Scientist: The target is a SnoaL-like domain-containing protein from Actinomycetes, possibly just one domain of it, and the binder is a 72-residue minibinder.

Target sequence: MTTAVETTLAHFNAWTGGDFEEALRHVSPDVVCDTPNGTLTGPEAYRGFMGPFAASLRSSKLLAAFGDDHQALIMYDAETALVADAPGAELHTVRDGLITSIKIIFDRQPFVEARRS

Starting binder: GPFARLSPSLRRQADARVARQKSPEAEFRELGEFYRVAEKIIADARAEGVSPEVIREVNDEFALAWTHVAMP

Here is the predicted structure of the unmutated complex.
Amino acid sequence: MTTAVETTLAHFNAWTGGDFEEALRHVSPDVVCDTPNGTLTGPEAYRGFMGPFAASLRSSKLLAAFGDDHQALIMYDAETALVADAPGAELHTVRDGLITSIKIIFDRQPFVEARRS
Amino acid sequence: GPFARLSPSLRRQADARVARQKSPEAEFRELGEFYRVAEKIIADARAEGVSPEVIREVNDEFALAWTHVAMP
Repeated sequence: MTTAVETTLAHFNAWTGGDFEEALRHVSPDVVCDTPNGTLTGPEAYRGFMGPFAASLRSSKLLAAFGDDHQALIMYDAETALVADAPGAELHTVRDGLITSIKIIFDRQPFVEARRS
Repeated sequence: GPFARLSPSLRRQADARVARQKSPEAEFRELGEFYRVAEKIIADARAEGVSPEVIREVNDEFALAWTHVAMP
């Protein structure tokens, strides 16, 4: 039996480890992703949002992971090619071993500033 | 930029992809297509023998373009 945290961590380890295809195997075809810029539906839209971030990732550190049978909450630090300090938090809902809902919280301002330099 | 280090055909494709002029809302809804096109350009560059260093730089340029839509 796989808990929500186990699914979320497998997904996190995959995309931070450079294997976004493996990360997507944990994502439901009906996934809904809520981001600071809006809502994305389906794995392809999610890939378009998260894939470029993952491809630019230089390092990451999981800070905390908590959850129950249905939800997981993680927080992490990240360094990307564009932003040296890009922490994020994600709340996942998991059903039948697949992530069906993702809410991502992060600060957009460092990315805005990186474009201007 | 790093696109200059691609073959002329791939450079044109990469330049065209980042030069999009749709509204920010339309671009956000089409993030999946943006990245799929970018991934294909990267795959084609690898098949042409482009070095891993240039591939990384090209990916970083696509990530920069992506921030204009994903992080407005």

What is the site like?

Colleague: It spans the target's helix around Gly48, Phe49 and Pro52, the nearby Asn37 to Leu40 stretch, and a patch including Leu82, Phe111 and Arg115. The binder meets it with its second and third helices and its tail. All structures and binding outcomes here are computer predictions, not measurements.

Scientist: What does R36Q/N59Q do to the starting binder?

Colleague: It is expected to enhance affinity greatly, and becomes the best design so far. Binder Gln36 hydrogen-bonds to target Glu44, replacing arginine's salt bridge, while position 59 loses its faint contact with target Ala55. Binder Phe28 gains target Phe49, but binder Glu39 loses both its attraction to target Arg47 and its repulsion from Glu21. These mixed changes don't readily explain so large a gain.

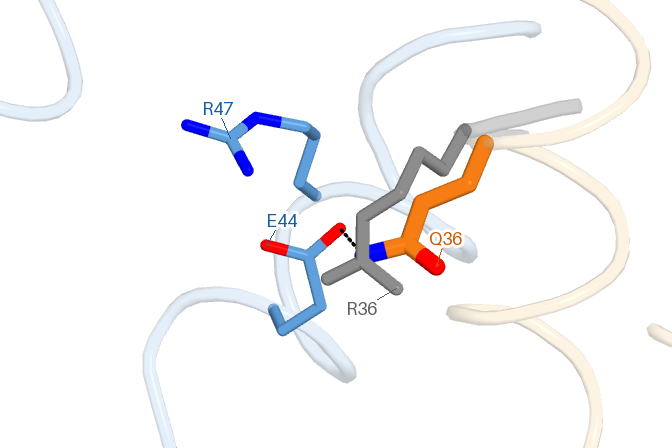
R36Q is shown with target Glu44 and Arg47, with the old side chain gray, the new one orange and target residues blue. Dashes in these pictures mark polar contacts in a single prediction; the description keeps to bonds found in a majority of the models.

Scientist: And adding S9D/R17Y/A63V?

Colleague: Predicted affinity is higher, so these replacements are carried forward. Binder Ala63 reached only target Leu82, whereas the bulkier valine also meets Pro52 and Ser56. The salt bridge from binder Glu39 to target Arg47 returns too. Positions 9 and 17 lie away from the interface, but no single replacement can be credited.

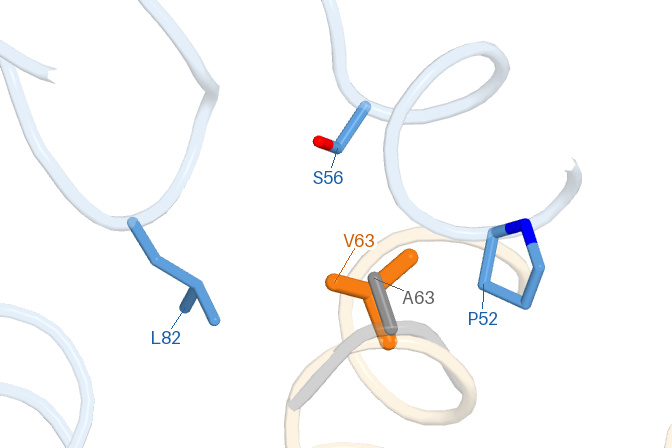
A63V is shown with target Pro52, Ser56 and Leu82.

Scientist: How about A4R/H68Y?

Colleague: Predicted affinity is about the same, and neither is kept. Binder position 4 stays clear of the target, and tyrosine at 68 rests against target Arg115 as histidine did.

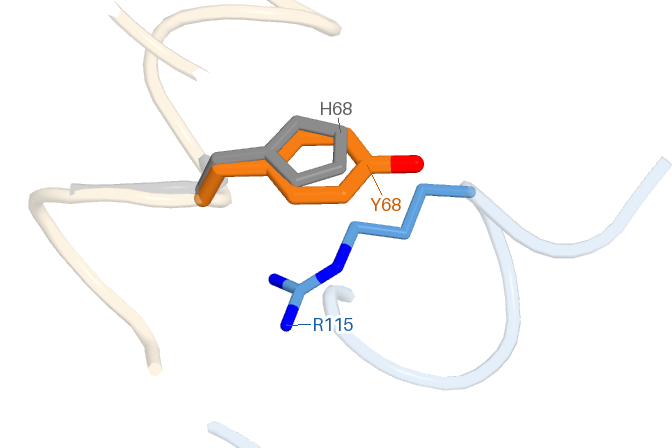
H68Y is shown with target Arg115.

Scientist: What if the tyrosine comes in E33P/V37E/H68Y?

Colleague: No real change is predicted, so the best design so far stands. Binder Pro33 only grazes target Glu44, position 37 remains outside the interface, and Tyr68 again lies against target Arg115.

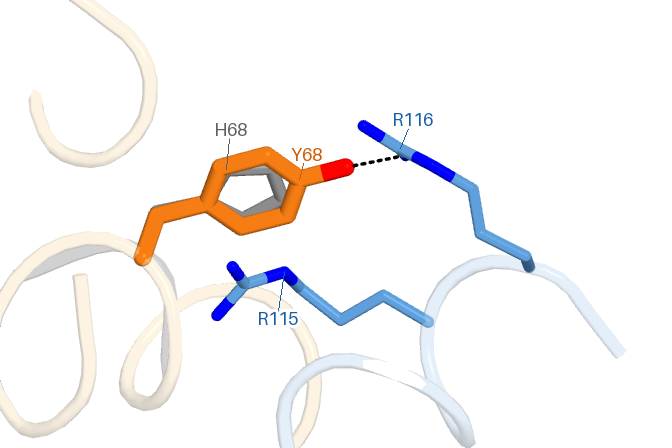
H68Y is shown with target Arg115 and Arg116.

Scientist: What happens with F28L/L64R?

Colleague: That is a predicted loss, and it is dropped. In the binder's second helix, Phe28 covers target Thr35, Asn37, Gly38, Leu40 and Phe49, while the smaller leucine retains only Gly38 and Leu40. In the third helix, Arg64 hydrogen-bonds to the backbone of target Ala114 but gives up leucine's contact with Leu82. Reduced nonpolar contact at either position could be responsible.

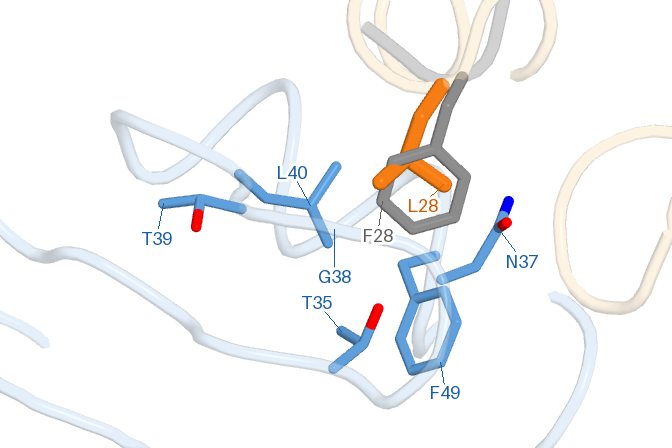
F28L is shown with target Thr35, Asn37, Gly38, Thr39, Leu40 and Phe49.

Scientist: And E53A/H68Y?

Colleague: Predicted affinity holds level, and the pair is left out. Binder position 53 doesn't engage the target with either side chain, and either ring at 68 seems to serve against target Arg115.

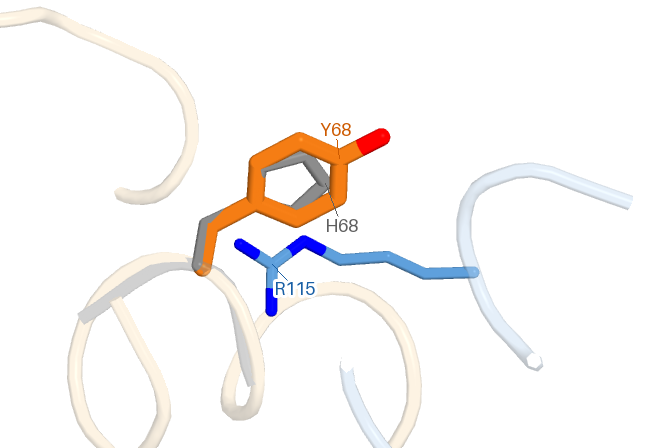
H68Y is shown with target Arg115.

Scientist: What about R29M/Q36P/A70D?

Colleague: It is expected to reduce affinity sharply and is discarded. The variant can't be placed reliably on the target, so only the old contacts offer clues. Binder Arg29 brushed target Leu40, Gln36 bonded to target Glu44, and Ala70 sat against target Phe49. Proline may disrupt the second helix, and aspartate may bury a charge beside that aromatic ring.

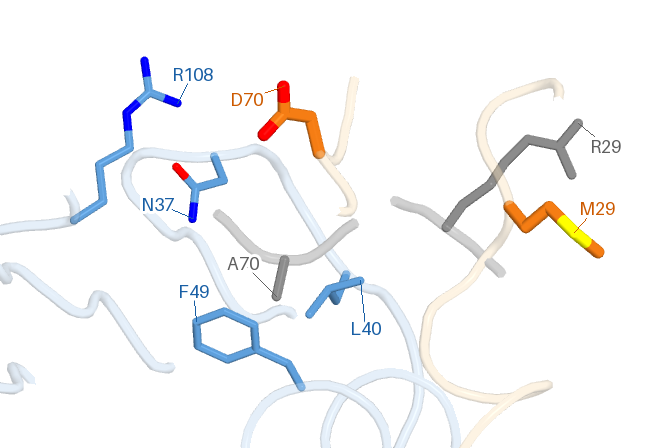
A70D and R29M are shown with target Asn37, Leu40, Phe49 and Arg108, with the variant laid onto the earlier design's pose.

Scientist: How does Y35S/L64D/P72M fare?

Colleague: It gives a large predicted loss and isn't kept. Binder Tyr35 lies along target Arg47, Gly48, Gly51 and Pro52, where the glycines leave room for a flat ring. Serine hardly reaches that surface. Binder Asp64 trades target Leu82 and Arg115 for a salt bridge to Arg116, and Met72 loses proline's contact with target Asn37. The new charge pair probably can't repay the lost packing.

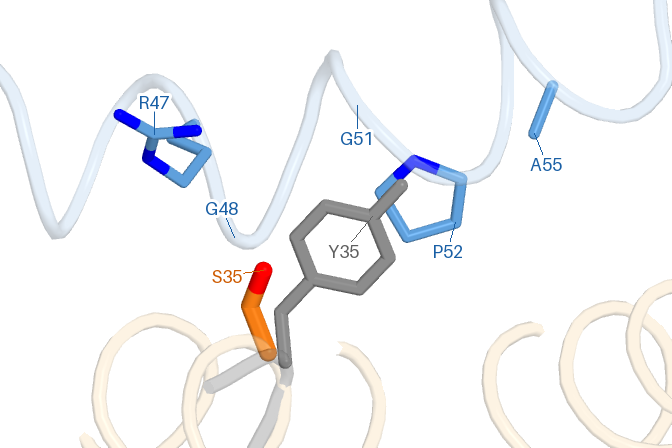
Y35S is shown with target Arg47, Gly48, Gly51, Pro52 and Ala55.

Scientist: And L31D/L64S/M71I?

Colleague: Predicted affinity is much lower, so the best design so far is unchanged. Binder Asp31 abandons leucine's place against target Gly48 and Phe49, and Ser64 only skims target Leu82 and Arg115. In the tail, Ile71 keeps methionine's contacts with target Phe106, Arg108 and Phe111. That suggests the two polar replacements matter most, though none is isolated.

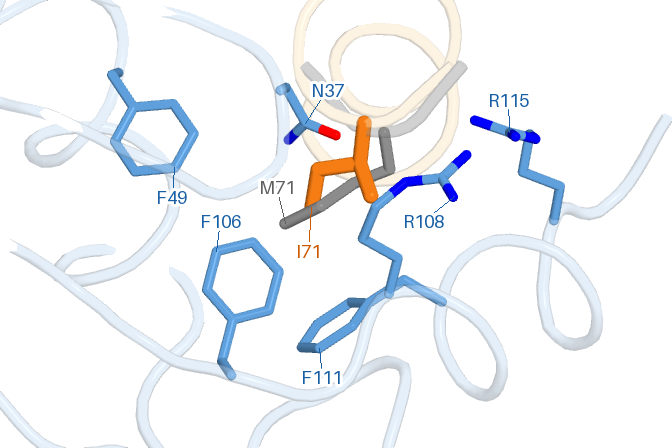
M71I is shown with target Asn37, Phe49, Phe106, Arg108, Phe111 and Arg115.

Scientist: What comes of F28W/Y35F/H68Y?

Colleague: Little difference is predicted, and they aren't adopted. Binder Trp28 covers much of the same patch, losing target Thr35 but adding a hydrogen bond to the Thr39 backbone. Binder Phe35 keeps tyrosine's partners, so the ring appears to matter more than the hydroxyl. Tyr68 stays against target Arg115.

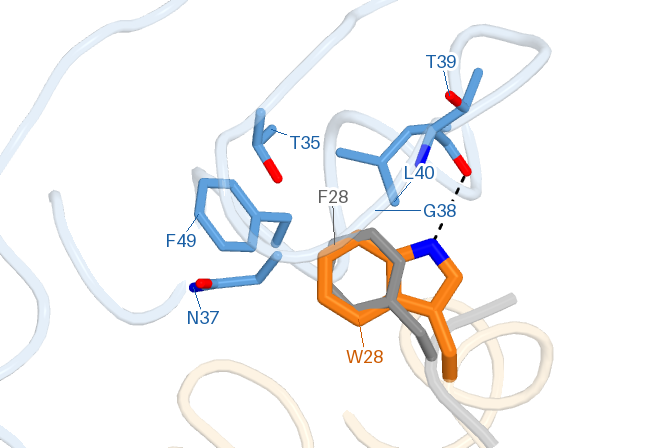
F28W is shown with target Thr35, Asn37, Gly38, Thr39, Leu40 and Phe49.

Scientist: What about Q21L/F34L/V63A?

Colleague: A predicted gain makes this the best design so far. Binder positions 21 and 34 lie outside the interface. Back at alanine, position 63 has only slight contact with target Pro52, Ser56 and Leu82, while binder Asp60 gains target Ala81. The contacts don't explain the result, though the leucines might affect how the binder's own helices fit together. Since both directions at 63 accompany predicted gains, valine there seems unnecessary.

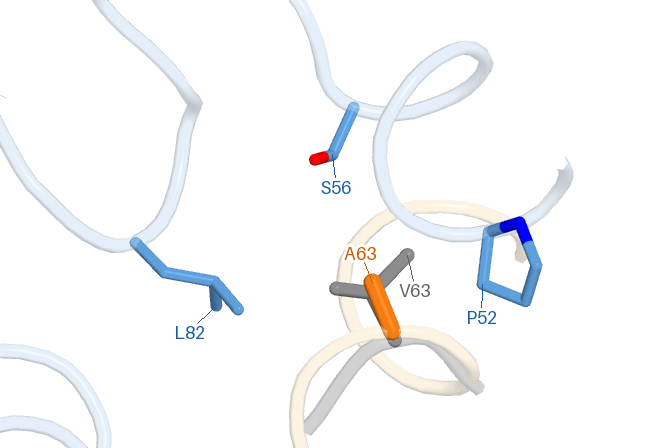
V63A is shown with target Pro52, Ser56 and Leu82.

Scientist: From there, what does Y35L/M71F do?

Colleague: It is expected to reduce affinity substantially and is set aside. Binder Leu35 keeps target Arg47 and Pro52 but leaves Gly48 and Gly51. Phe71 adds target Asn37 and Val112, yet binder Phe28 slips off target Asn37 and Gly38, and binder Leu31 off target Phe49. A branched side chain may be a poor substitute for the ring at 35, or the bulkier tail may shift the binder.

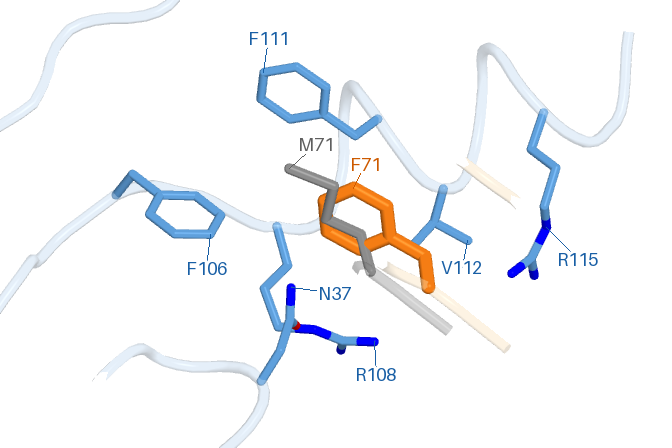
M71F is shown with target Asn37, Phe106, Arg108, Phe111, Val112 and Arg115.

Scientist: And F28L/Y35E/Q59Y?

Colleague: Predicted affinity falls steeply, so it goes no further. Binder Leu28 again reaches only target Gly38 and Leu40. Glu35 loses target Gly51 and forms no salt bridge with the neighboring Arg47. Tyr59 simply meets target Ala55, as glutamine now does. Removing both aromatic rings is the likely cost.

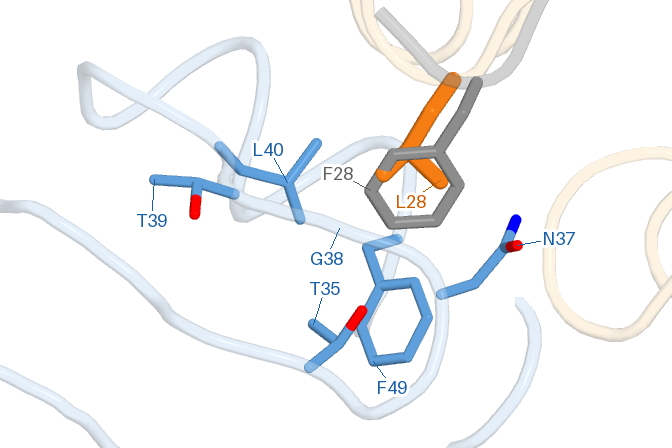
F28L is shown with target Thr35, Asn37, Gly38, Thr39, Leu40 and Phe49.

Scientist: How about E39K/R56Q?

Colleague: Predicted affinity is essentially unchanged, and neither is retained. Binder position 39 sits between target Glu21 and Arg47, so reversing its charge swaps which one attracts and which repels. Binder Gln56 removes a repulsion from target Arg58 and hydrogen-bonds to the Ala55 backbone, with no evident net benefit.

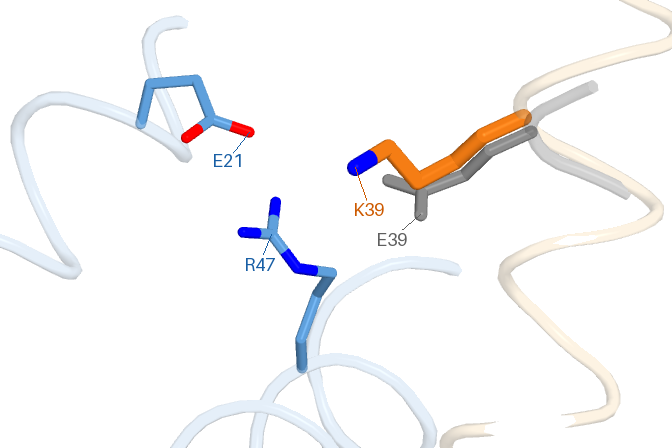
E39K is shown with target Glu21 and Arg47.

Scientist: What does D60H/A70T/M71V give?

Colleague: The predicted loss is large, and the variant is dropped. Binder His60 adds target Leu82, and Val71 adds target Val112. Thr70 still meets target Phe49 but loses alanine's backbone hydrogen bond to target Asn37. Branching near the backbone at 70 and 71 may distort the end of the helix, though the contacts don't settle it.

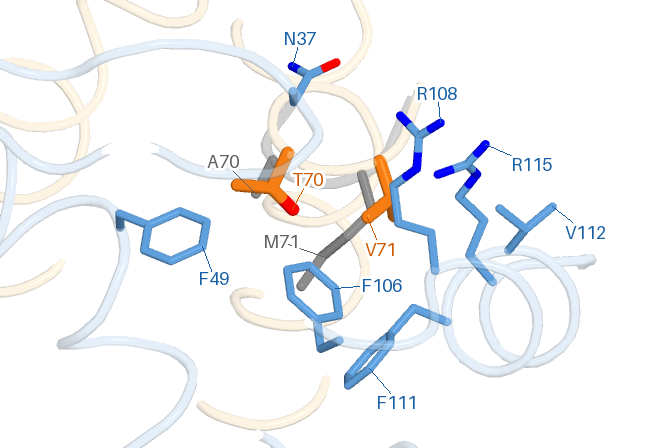
M71V and A70T are shown with target Asn37, Phe49, Phe106, Arg108, Phe111, Val112 and Arg115.

Scientist: And E39W/A70L?

Colleague: Much lower affinity is predicted, so both are left behind. Binder Trp39 rests against target Glu21 and forfeits the Arg47 salt bridge. Leu70 keeps its bond to target Asn37 and its contact with Phe49, but binder Met71 loses target Phe106. Crowding at 70 would fit all three replacements there, although each comes with other changes.

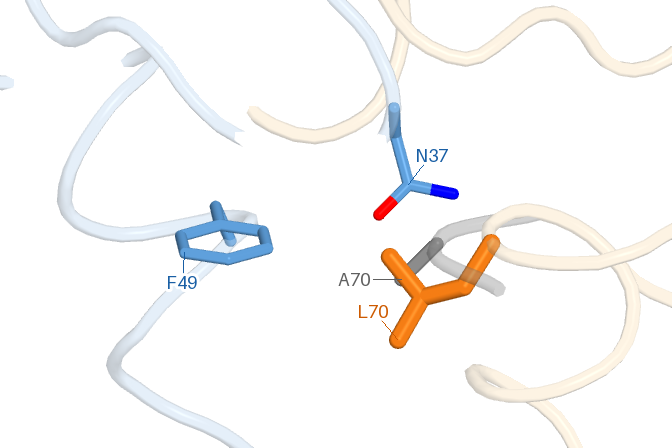
A70L is shown with target Asn37 and Phe49.

Scientist: What about W66F/H68D?

Colleague: It is expected to reduce affinity markedly and isn't kept. Binder Trp66 lies against target Phe49, Pro52 and Phe53 and hydrogen-bonds to the backbone at Gly48 and Phe49. Phenylalanine lacks the indole NH and reaches only Gly48 and Pro52. Binder Asp68 gains a salt bridge to target Arg115, which probably can't offset the lost tryptophan.

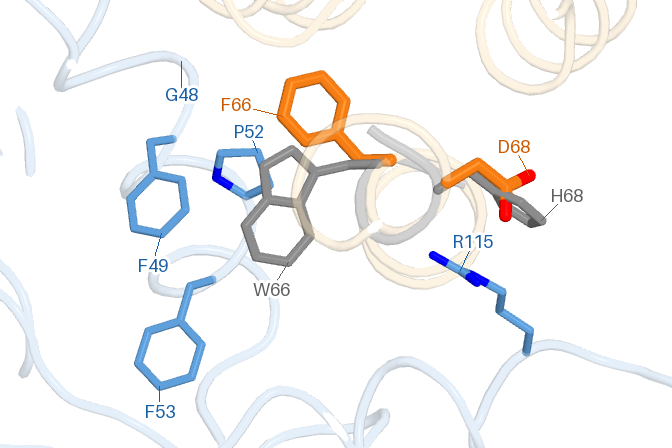
W66F and H68D are shown with target Gly48, Phe49, Pro52, Phe53 and Arg115.

Scientist: Which design is best overall?

Colleague: The one carrying S9D/R17Y/Q21L/F34L/R36Q/N59Q, with position 63 back at alanine. Its predicted affinity is far above the starting binder's, and its interface is modelled with confidence.

Final binder: GPFARLSPDLRRQADAYVARLKSPEAEFRELGELYQVAEKIIADARAEGVSPEVIREVQDEFALAWTHVAMP

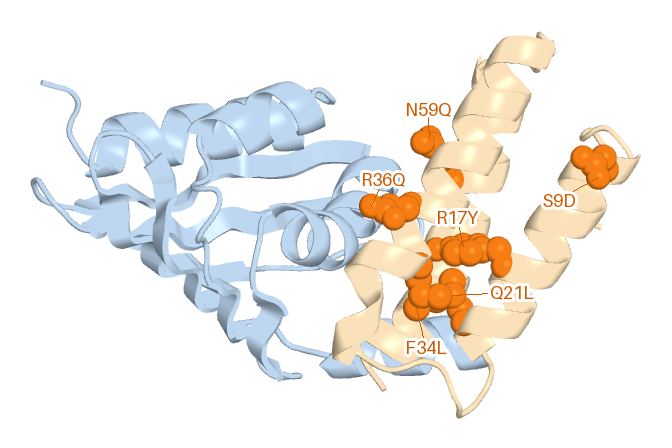
The final complex is shown with the target pale blue, the binder pale orange and side chains that differ from the start as orange spheres.

Scientist: So what does this target want from a binder?

Colleague: Bearing in mind that replacements always come in groups, the predictions favor broad aromatic and nonpolar contact around target Phe49. On the binder, that means phenylalanine or tryptophan at 28, tyrosine or phenylalanine at 35 over the target's glycines, and tryptophan at 66 for both packing and hydrogen bonding. They also favor leucines at 31 and 64, a small alanine at 70, and methionine at 71 against target Phe106 and Phe111.

Glutamines at binder positions 36 and 59 are favored as a pair, while 39 appears to accept either charge and 68 histidine or tyrosine. The predictions argue against shrinking the aromatic anchors, making the leucines polar, enlarging position 70, or trading packing for a salt bridge.